# Variants of a minibinder against spermidine acetyltransferase

The target is spermidine acetyltransferase from Bacillales, possibly a single domain of it.

Target sequence: MFTGIRAITDSNKKEVLDLKIAEQQQGFIEPVSHCLADAEKDTRYIPLALYENGEIIGFSMYGKFDEQIWLDRYLIDERFQGKGLGRYFFRALLEDLLERYPNQPVYLSVFEQNKVAIQLYQKFGFSFTEELDENGEKIMIYPNGGL

Starting binder: MEELVKEELEELEKLHNYVKEVFKKLLSEEDYKEVEKILDKAKEKVKEELLKLAKKIKEKGKESLAHKLLGTSTYTFMKLALKAIEEYFEAKAQ

Modelled complex:
Amino acid sequence: MFTGIRAITDSNKKEVLDLKIAEQQQGFIEPVSHCLADAEKDTRYIPLALYENGEIIGFSMYGKFDEQIWLDRYLIDERFQGKGLGRYFFRALLEDLLERYPNQPVYLSVFEQNKVAIQLYQKFGFSFTEELDENGEKIMIYPNGGL
Amino acid sequence: MEELVKEELEELEKLHNYVKEVFKKLLSEEDYKEVEKILDKAKEKVKEELLKLAKKIKEKGKESLAHKLLGTSTYTFMKLALKAIEEYFEAKAQ
Repeated sequence: MFTGIRAITDSNKKEVLDLKIAEQQQGFIEPVSHCLADAEKDTRYIPLALYENGEIIGFSMYGKFDEQIWLDRYLIDERFQGKGLGRYFFRALLEDLLERYPNQPVYLSVFEQNKVAIQLYQKFGFSFTEELDENGEKIMIYPNGGL
Repeated sequence: MEELVKEELEELEKLHNYVKEVFKKLLSEEDYKEVEKILDKAKEKVKEELLKLAKKIKEKGKESLAHKLLGTSTYTFMKLALKAIEEYFEAKAQ
């Protein structure tokens, strides 16, 4: 049974669309269907399924835009939260991106009201850039290679 | 630093418990006994390494690097445990 990160294809797309976002997070997270639609229109978006023991338990998406790496989405299905999987997969994603793009910082955006996510990202080493994205979300950076 | 290490160890315990529950449901009693040993050993090794690394960072005054600890125990645990479990089943199939 596989544990790790895989690309999203037609064979696993339906299972990814069935992921359950926790009620307290629903105002902060764009639906997975919207993310997959974006990736279909723009190949710079790379959607990923997070597997635990052969089951899809999470979703992530990153993008490469003019030499900037953006960790655009990260979620763990509510049924699998509180089990240590969130920290495991976030570190795994970050390590994968740093390996693939060793001299590029990693960016993300987060709603200012999502205090839990901000606190976690800061602990992982992200810091605020003073900038907002097009949706009014705060932009954070993980400095890599360029510091 | 000490709070970050505490949080790392707590998350490692959660993941260790979850993975043990998963394999207990999936495996025979015989195979689970061996897999449980692998999981317990991987957890203890990872705890040891986290504490050593945290101590080195503190002793060298490099606490700006503490963020590199977050998620490392769960990440290393899964890599070590899954590899050793795979090797157990490969050897058994031989």

All structures here are computed rather than measured, so read every effect on binding as a prediction.

1. Problem: What does Glu11Arg, in helix 1 of the starting binder, do? Solution: It is predicted to diminish binding sharply. Glu11 rests against target Arg87, whereas the mutant has no reliable bound arrangement. Two neighboring arginines probably repel each other.

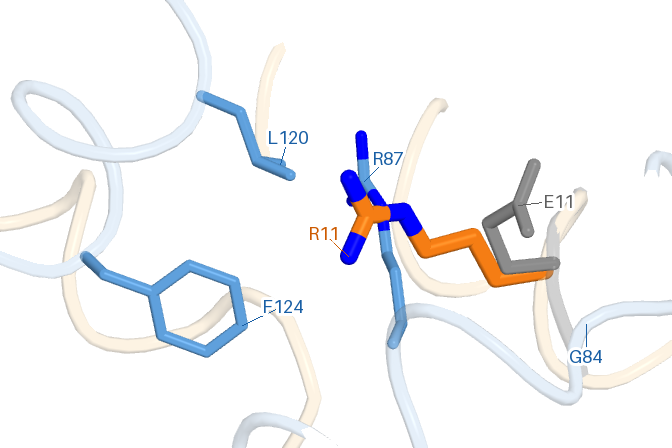
Glu11Arg overlaid on the earlier pose, with the old side chain gray, the new one orange, and target Gly84, Arg87, Leu120 and Phe124 blue. Here and below, any dashes link polar atoms that lie close in one sampled model; only those that persist from model to model count as bonds in the text.

2. Problem: How does Tyr18Asp, in binder helix 1, fare? Solution: The change is computed to be highly unfavorable. Tyr18 lies against target Glu52, Lys83 and Leu85, and the mutant cannot be placed with confidence. Aspartate likely sacrifices the ring's broad packing while bringing negative charge toward Glu52.

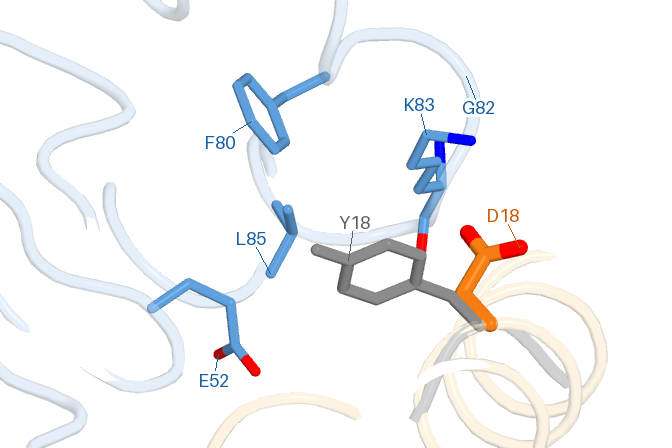
Tyr18Asp overlaid on the earlier pose, near target Glu52, Lys83 and Leu85.

3. Problem: What follows from Glu8Ile in binder helix 1? Solution: This mutant is predicted to diminish binding greatly. Glu8 forms a salt bridge with target Arg87; with isoleucine, the binder's position becomes uncertain. A branched, nonpolar residue may suit this polar spot poorly, though the contacts alone do not explain so large an effect.

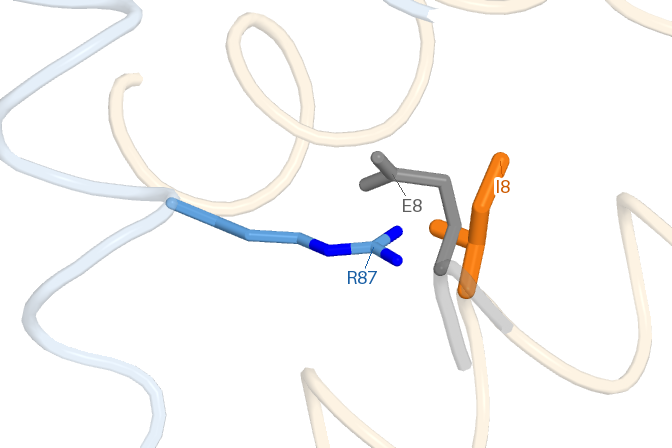
Glu8Ile overlaid on the earlier pose, beside target Arg87.

4. Problem: How does the binder respond to Lys68Trp+Leu70Tyr, in helix 3 and the following loop? Solution: The pair is computed to be very unfavorable. Lys68 only grazes target Arg91, while Leu70 nestles against target Arg87, Lys123 and Phe124 and makes a backbone hydrogen bond to Arg91. No dependable complex emerges. The rings may be too bulky, but neither change can be singled out.

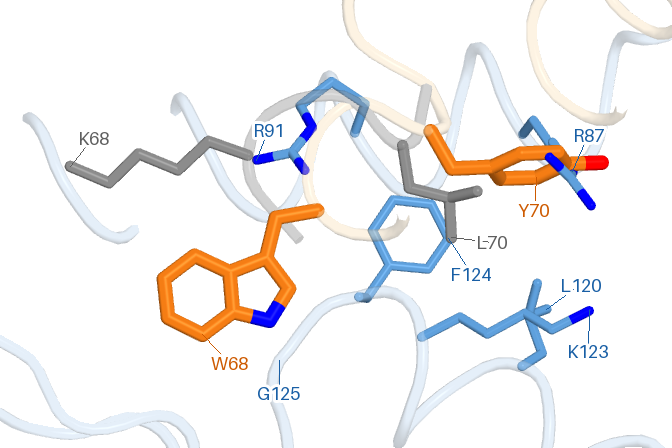
Lys68Trp+Leu70Tyr overlaid on the earlier pose, with target Arg87, Arg91, Lys123 and Phe124.

5. Problem: What is the effect of His67Arg in binder helix 3? Solution: Arginine is predicted to diminish binding severely. His67 touches target Phe124, Gly125 and Tyr142 and has a backbone hydrogen bond to target Arg91. The mutant's placement is unresolved, perhaps because a long cation fits badly near Arg91.

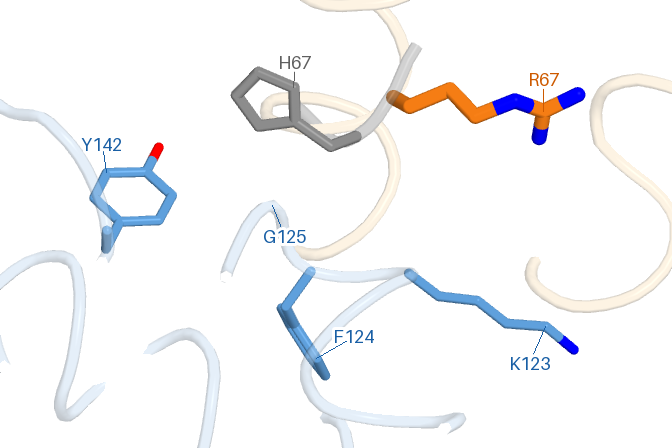
His67Arg overlaid on the earlier pose, with target Lys123, Phe124, Gly125 and Tyr142.

6. Problem: Where does Glu11Tyr, in binder helix 1, rank? Solution: Computed to be strongly unfavorable, it falls far below the start. The glutamate's contact with target Arg87 gives way to an uncertain complex. This site may need a smaller, acidic residue.

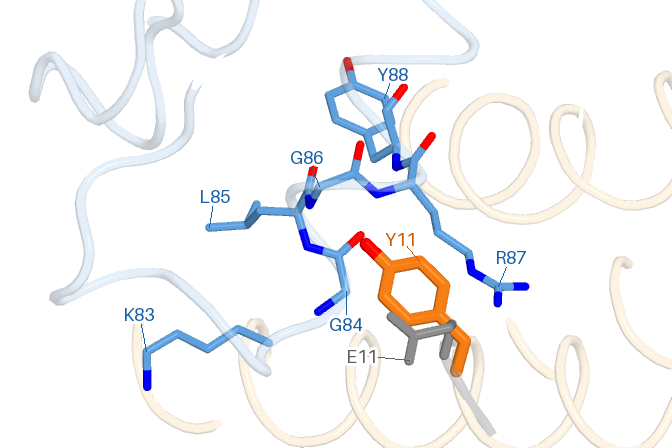
Glu11Tyr overlaid on the earlier pose, along target Lys83 through Tyr88.

7. Problem: What happens with Gly71Trp, in the loop before binder helix 4? Solution: It is predicted to diminish binding steeply. Gly71 lightly brushes target Arg87, Arg91 and Phe124, and the mutant finds no convincing fit. There is probably too little room for an indole ring.

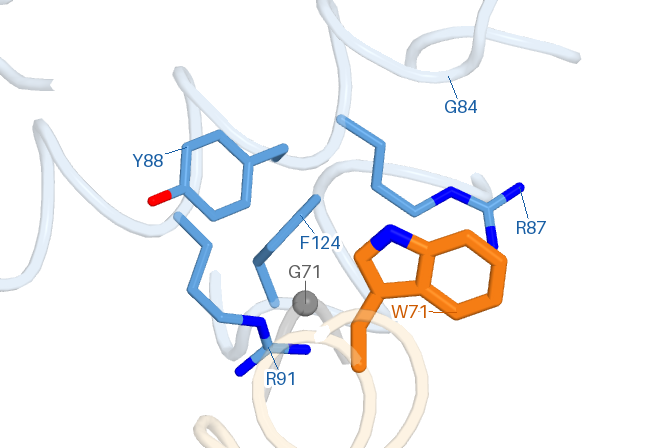
Gly71Trp with target Arg87, Tyr88, Arg91 and Phe124.

8. Problem: How does Leu70Met, in the same binder loop, compare with the start? Solution: It is predicted to boost binding and becomes the best design so far. Met70 retains leucine's packing against target Arg87, Lys123 and Phe124 and the backbone hydrogen bond to target Arg91. With the partners unchanged, a better fit by the flexible, unbranched chain is only an inference.

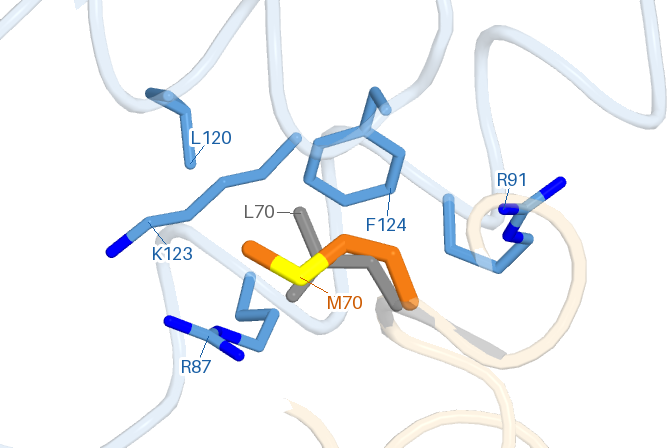
Leu70Met among target Arg87, Arg91, Lys123 and Phe124.

9. Problem: What does Met70Lys do at that loop position? Solution: Lysine is computed to be highly unfavorable. Methionine sits among target Arg87, Lys123 and Phe124, but this mutant has no trustworthy placement. The two side chains are similarly slender, which suggests repulsion from the basic neighbors.

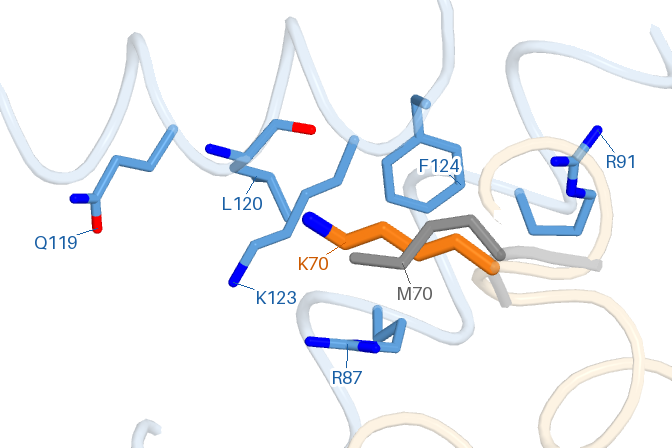
Met70Lys overlaid on the earlier pose, with target Arg87, Arg91, Lys123 and Phe124.

10. Problem: With Met70 retained, what comes of Phe23Tyr in binder helix 1? Solution: The change is computed to be favorable and is carried forward. Phe23 leans on target Met1, whereas Tyr23 just reaches target Asn53. The hydroxyl may suit that polar neighbor, although such faint contact explains little.

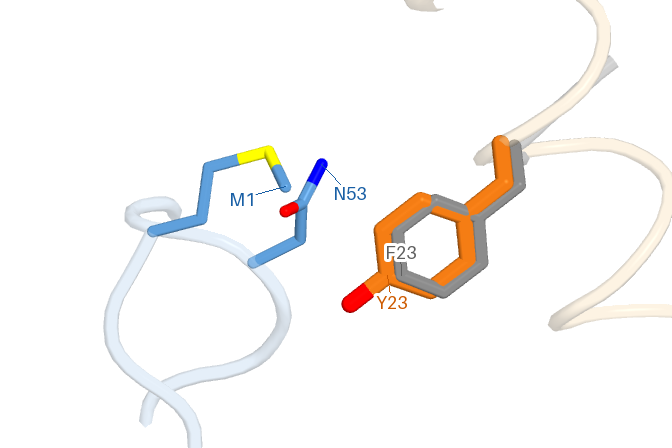
Phe23Tyr with target Met1 and Asn53.

11. Problem: How does Leu15Tyr, in helix 1, affect the best design so far? Solution: It is predicted to diminish binding greatly. Leu15 packs against target Gly84 and Leu85, and its backbone hydrogen-bonds to that of target Lys83. The mutant's binding mode is unclear; tyrosine may be too large for so close an approach.

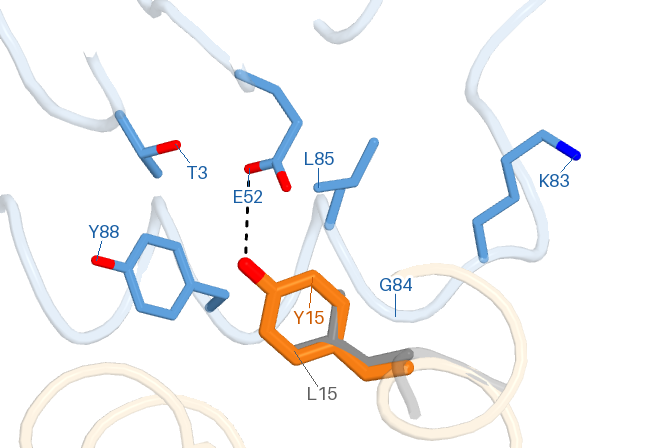
Leu15Tyr with target Lys83, Gly84, Leu85 and Tyr88.

12. Problem: What results from Glu8Ser+Glu11Asp in binder helix 1? Solution: Together they are computed to be unfavorable. Ser8 loses the salt bridge to target Arg87, while Asp11 keeps its position's packing on that arginine and gains a salt bridge. The exchange may be unequal, but this mutant does not separate the two effects.

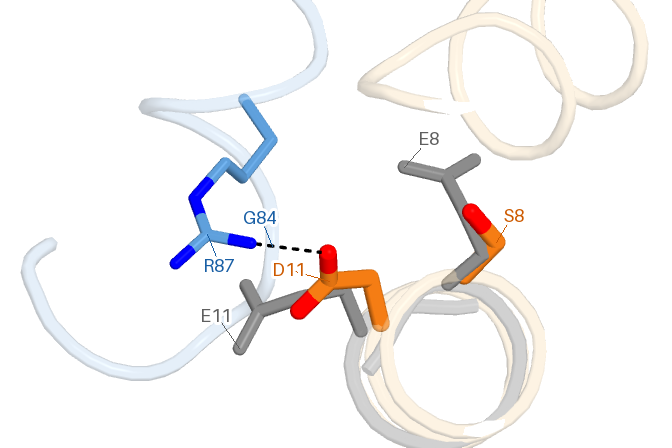
Glu8Ser+Glu11Asp with target Gly84 and Arg87.

13. Problem: How does Val19Glu+Val46Ala, in binder helices 1 and 2, fare? Solution: The pair is predicted to boost binding, and both changes are kept. Neither valine steadily touches the target, nor does Ala46. Glu19 hydrogen-bonds to target Asn53 despite the like charge of target Glu52 nearby. Binder Tyr23 also gains a hydrogen bond to Asn53, while binder Glu7 loses packing against target Lys123. The new bonds plausibly help, but neither change is tested alone.

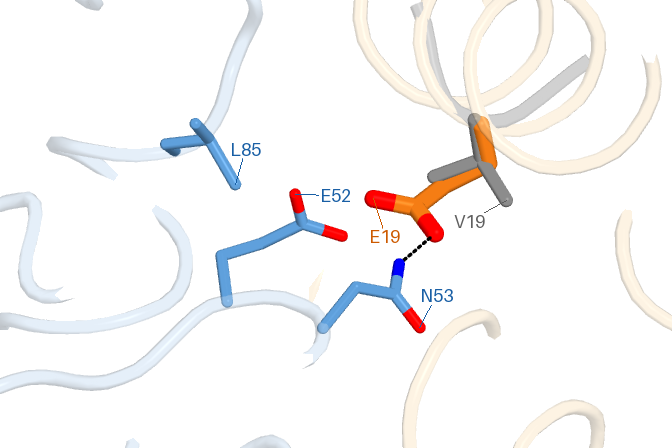
Val19Glu with target Glu52, Asn53 and Leu85.

14. Problem: What does Ser73Ala, in binder helix 4, do? Solution: It is computed to be roughly neutral and is not kept. Neither residue makes lasting contact with the target. Binder Thr72 gains a hydrogen bond to target Arg91, without evident benefit.

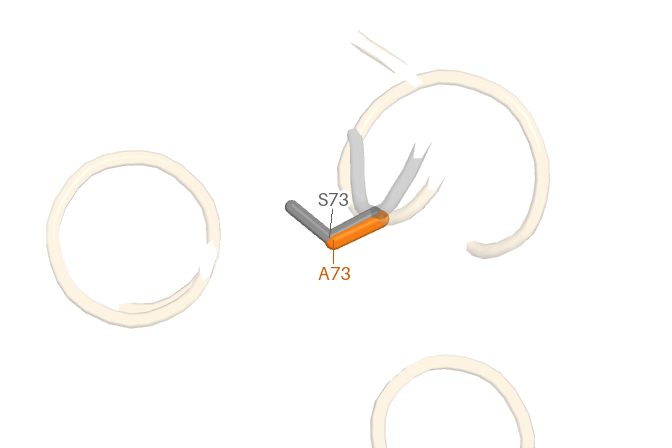
Ser73Ala, with no target residue near enough to draw.

15. Problem: What about Leu15Ala+Ser73Ala, in binder helices 1 and 4? Solution: This combination is predicted to diminish binding sharply. Ala15 preserves the backbone hydrogen bond with target Lys83 but loses the packing against target Gly84 and Leu85; Ala73 still has no steady contact. Since Ser73Ala alone is about neutral, the missing leucine side chain is the likely cause.

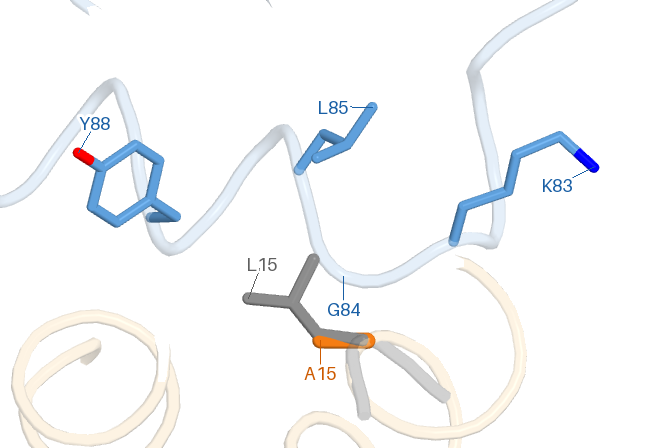
Leu15Ala with target Lys83, Gly84, Leu85 and Tyr88.

16. Problem: How does Val22Met, in binder helix 1, compare? Solution: Predicted binding is about unchanged, so valine stays. Val22 touches target Asn53, and Met22 also reaches target Glu52, but binder Tyr23 loses its hydrogen bond to Asn53. The gain and loss may cancel.

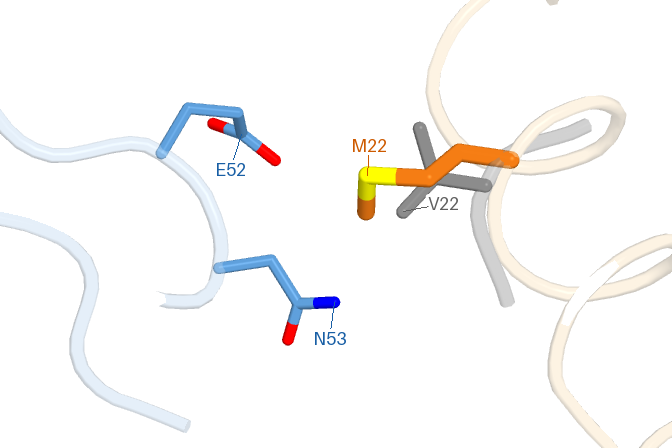
Val22Met with target Glu52 and Asn53.

17. Problem: What follows from Leu15Glu+His67Ser, in binder helices 1 and 3? Solution: The mutant is computed to be strongly unfavorable. Beforehand, Leu15 contacts target Lys83, Gly84 and Leu85, and His67 contacts target Phe124 and Gly125; afterward, the complex cannot be modeled reliably. Both changes could remove useful packing, and their shares are unknown.

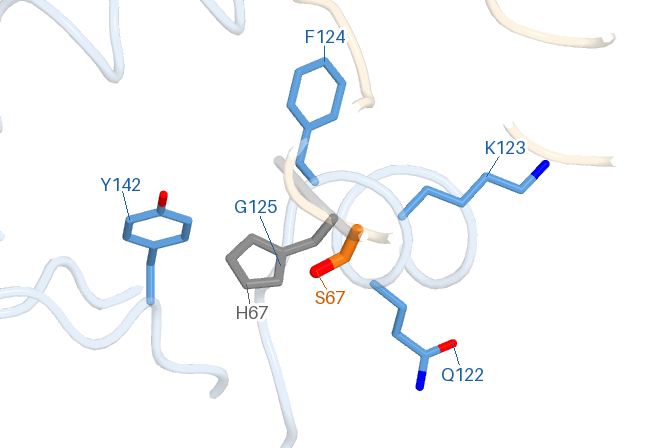
His67Ser with target Lys123, Phe124, Gly125 and Tyr142.

18. Problem: What is the effect of Glu8Asp in binder helix 1? Solution: The change is computed to be essentially neutral, and Glu8 remains. The shorter acid loses the salt bridge to target Arg87, while binder Glu7 and Leu26 gain packing against target Lys123 and Met1, respectively. Either these contacts compensate or the bridge matters little.

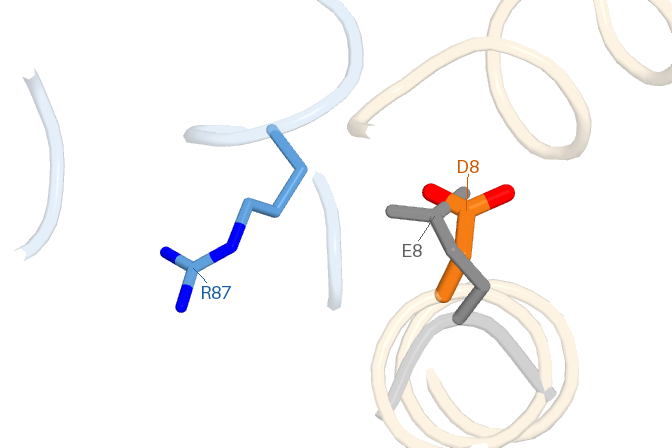
Glu8Asp beside target Arg87.

The best design overall is mutant 13, which carries Val19Glu+Phe23Tyr+Val46Ala+Leu70Met. It is predicted to bind far better than the start, with a confidently modeled interface.

Final sequence: MEELVKEELEELEKLHNYEKEVYKKLLSEEDYKEVEKILDKAKEKAKEELLKLAKKIKEKGKESLAHKLMGTSTYTFMKLALKAIEEYFEAKAQ

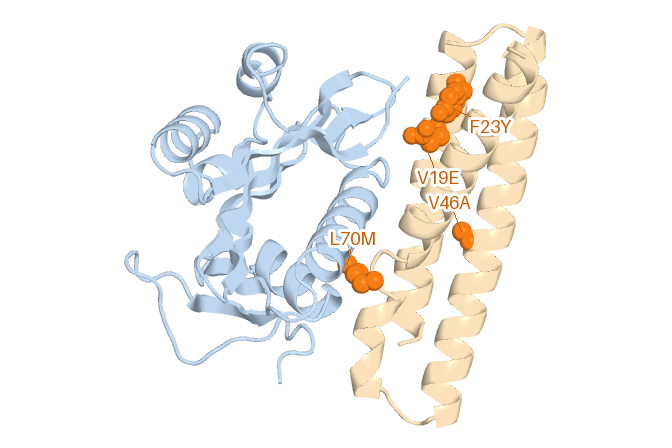
The final complex, with the target pale blue, the binder pale orange and side chains that differ from the start as orange spheres.

Around target Arg87, Arg91, Lys123 and Phe124, the predictions favor an acid at binder position 11, methionine at 70, histidine at 67 and tiny glycine at 71. Position 8 accepts either acid. Along target Lys83 to Leu85, they favor a medium-sized hydrophobic residue, leucine, at binder position 15 and a tyrosine ring at 18. Near target Asn53, they favor the hydrogen-bonding binder residues Tyr23 and Glu19, the latter assessed only with Ala46.

The rest of the modeled interface is not varied. It includes salt bridges from binder Glu7 to target Arg87 and Lys123, and binder Thr74, Tyr75 and Met78 gathered around target Tyr88.

The predictions argue against positive charge at binder positions 11, 67 and 70, large rings at 11, 15 and 71, isoleucine at 8, alanine at 15 and aspartate at 18.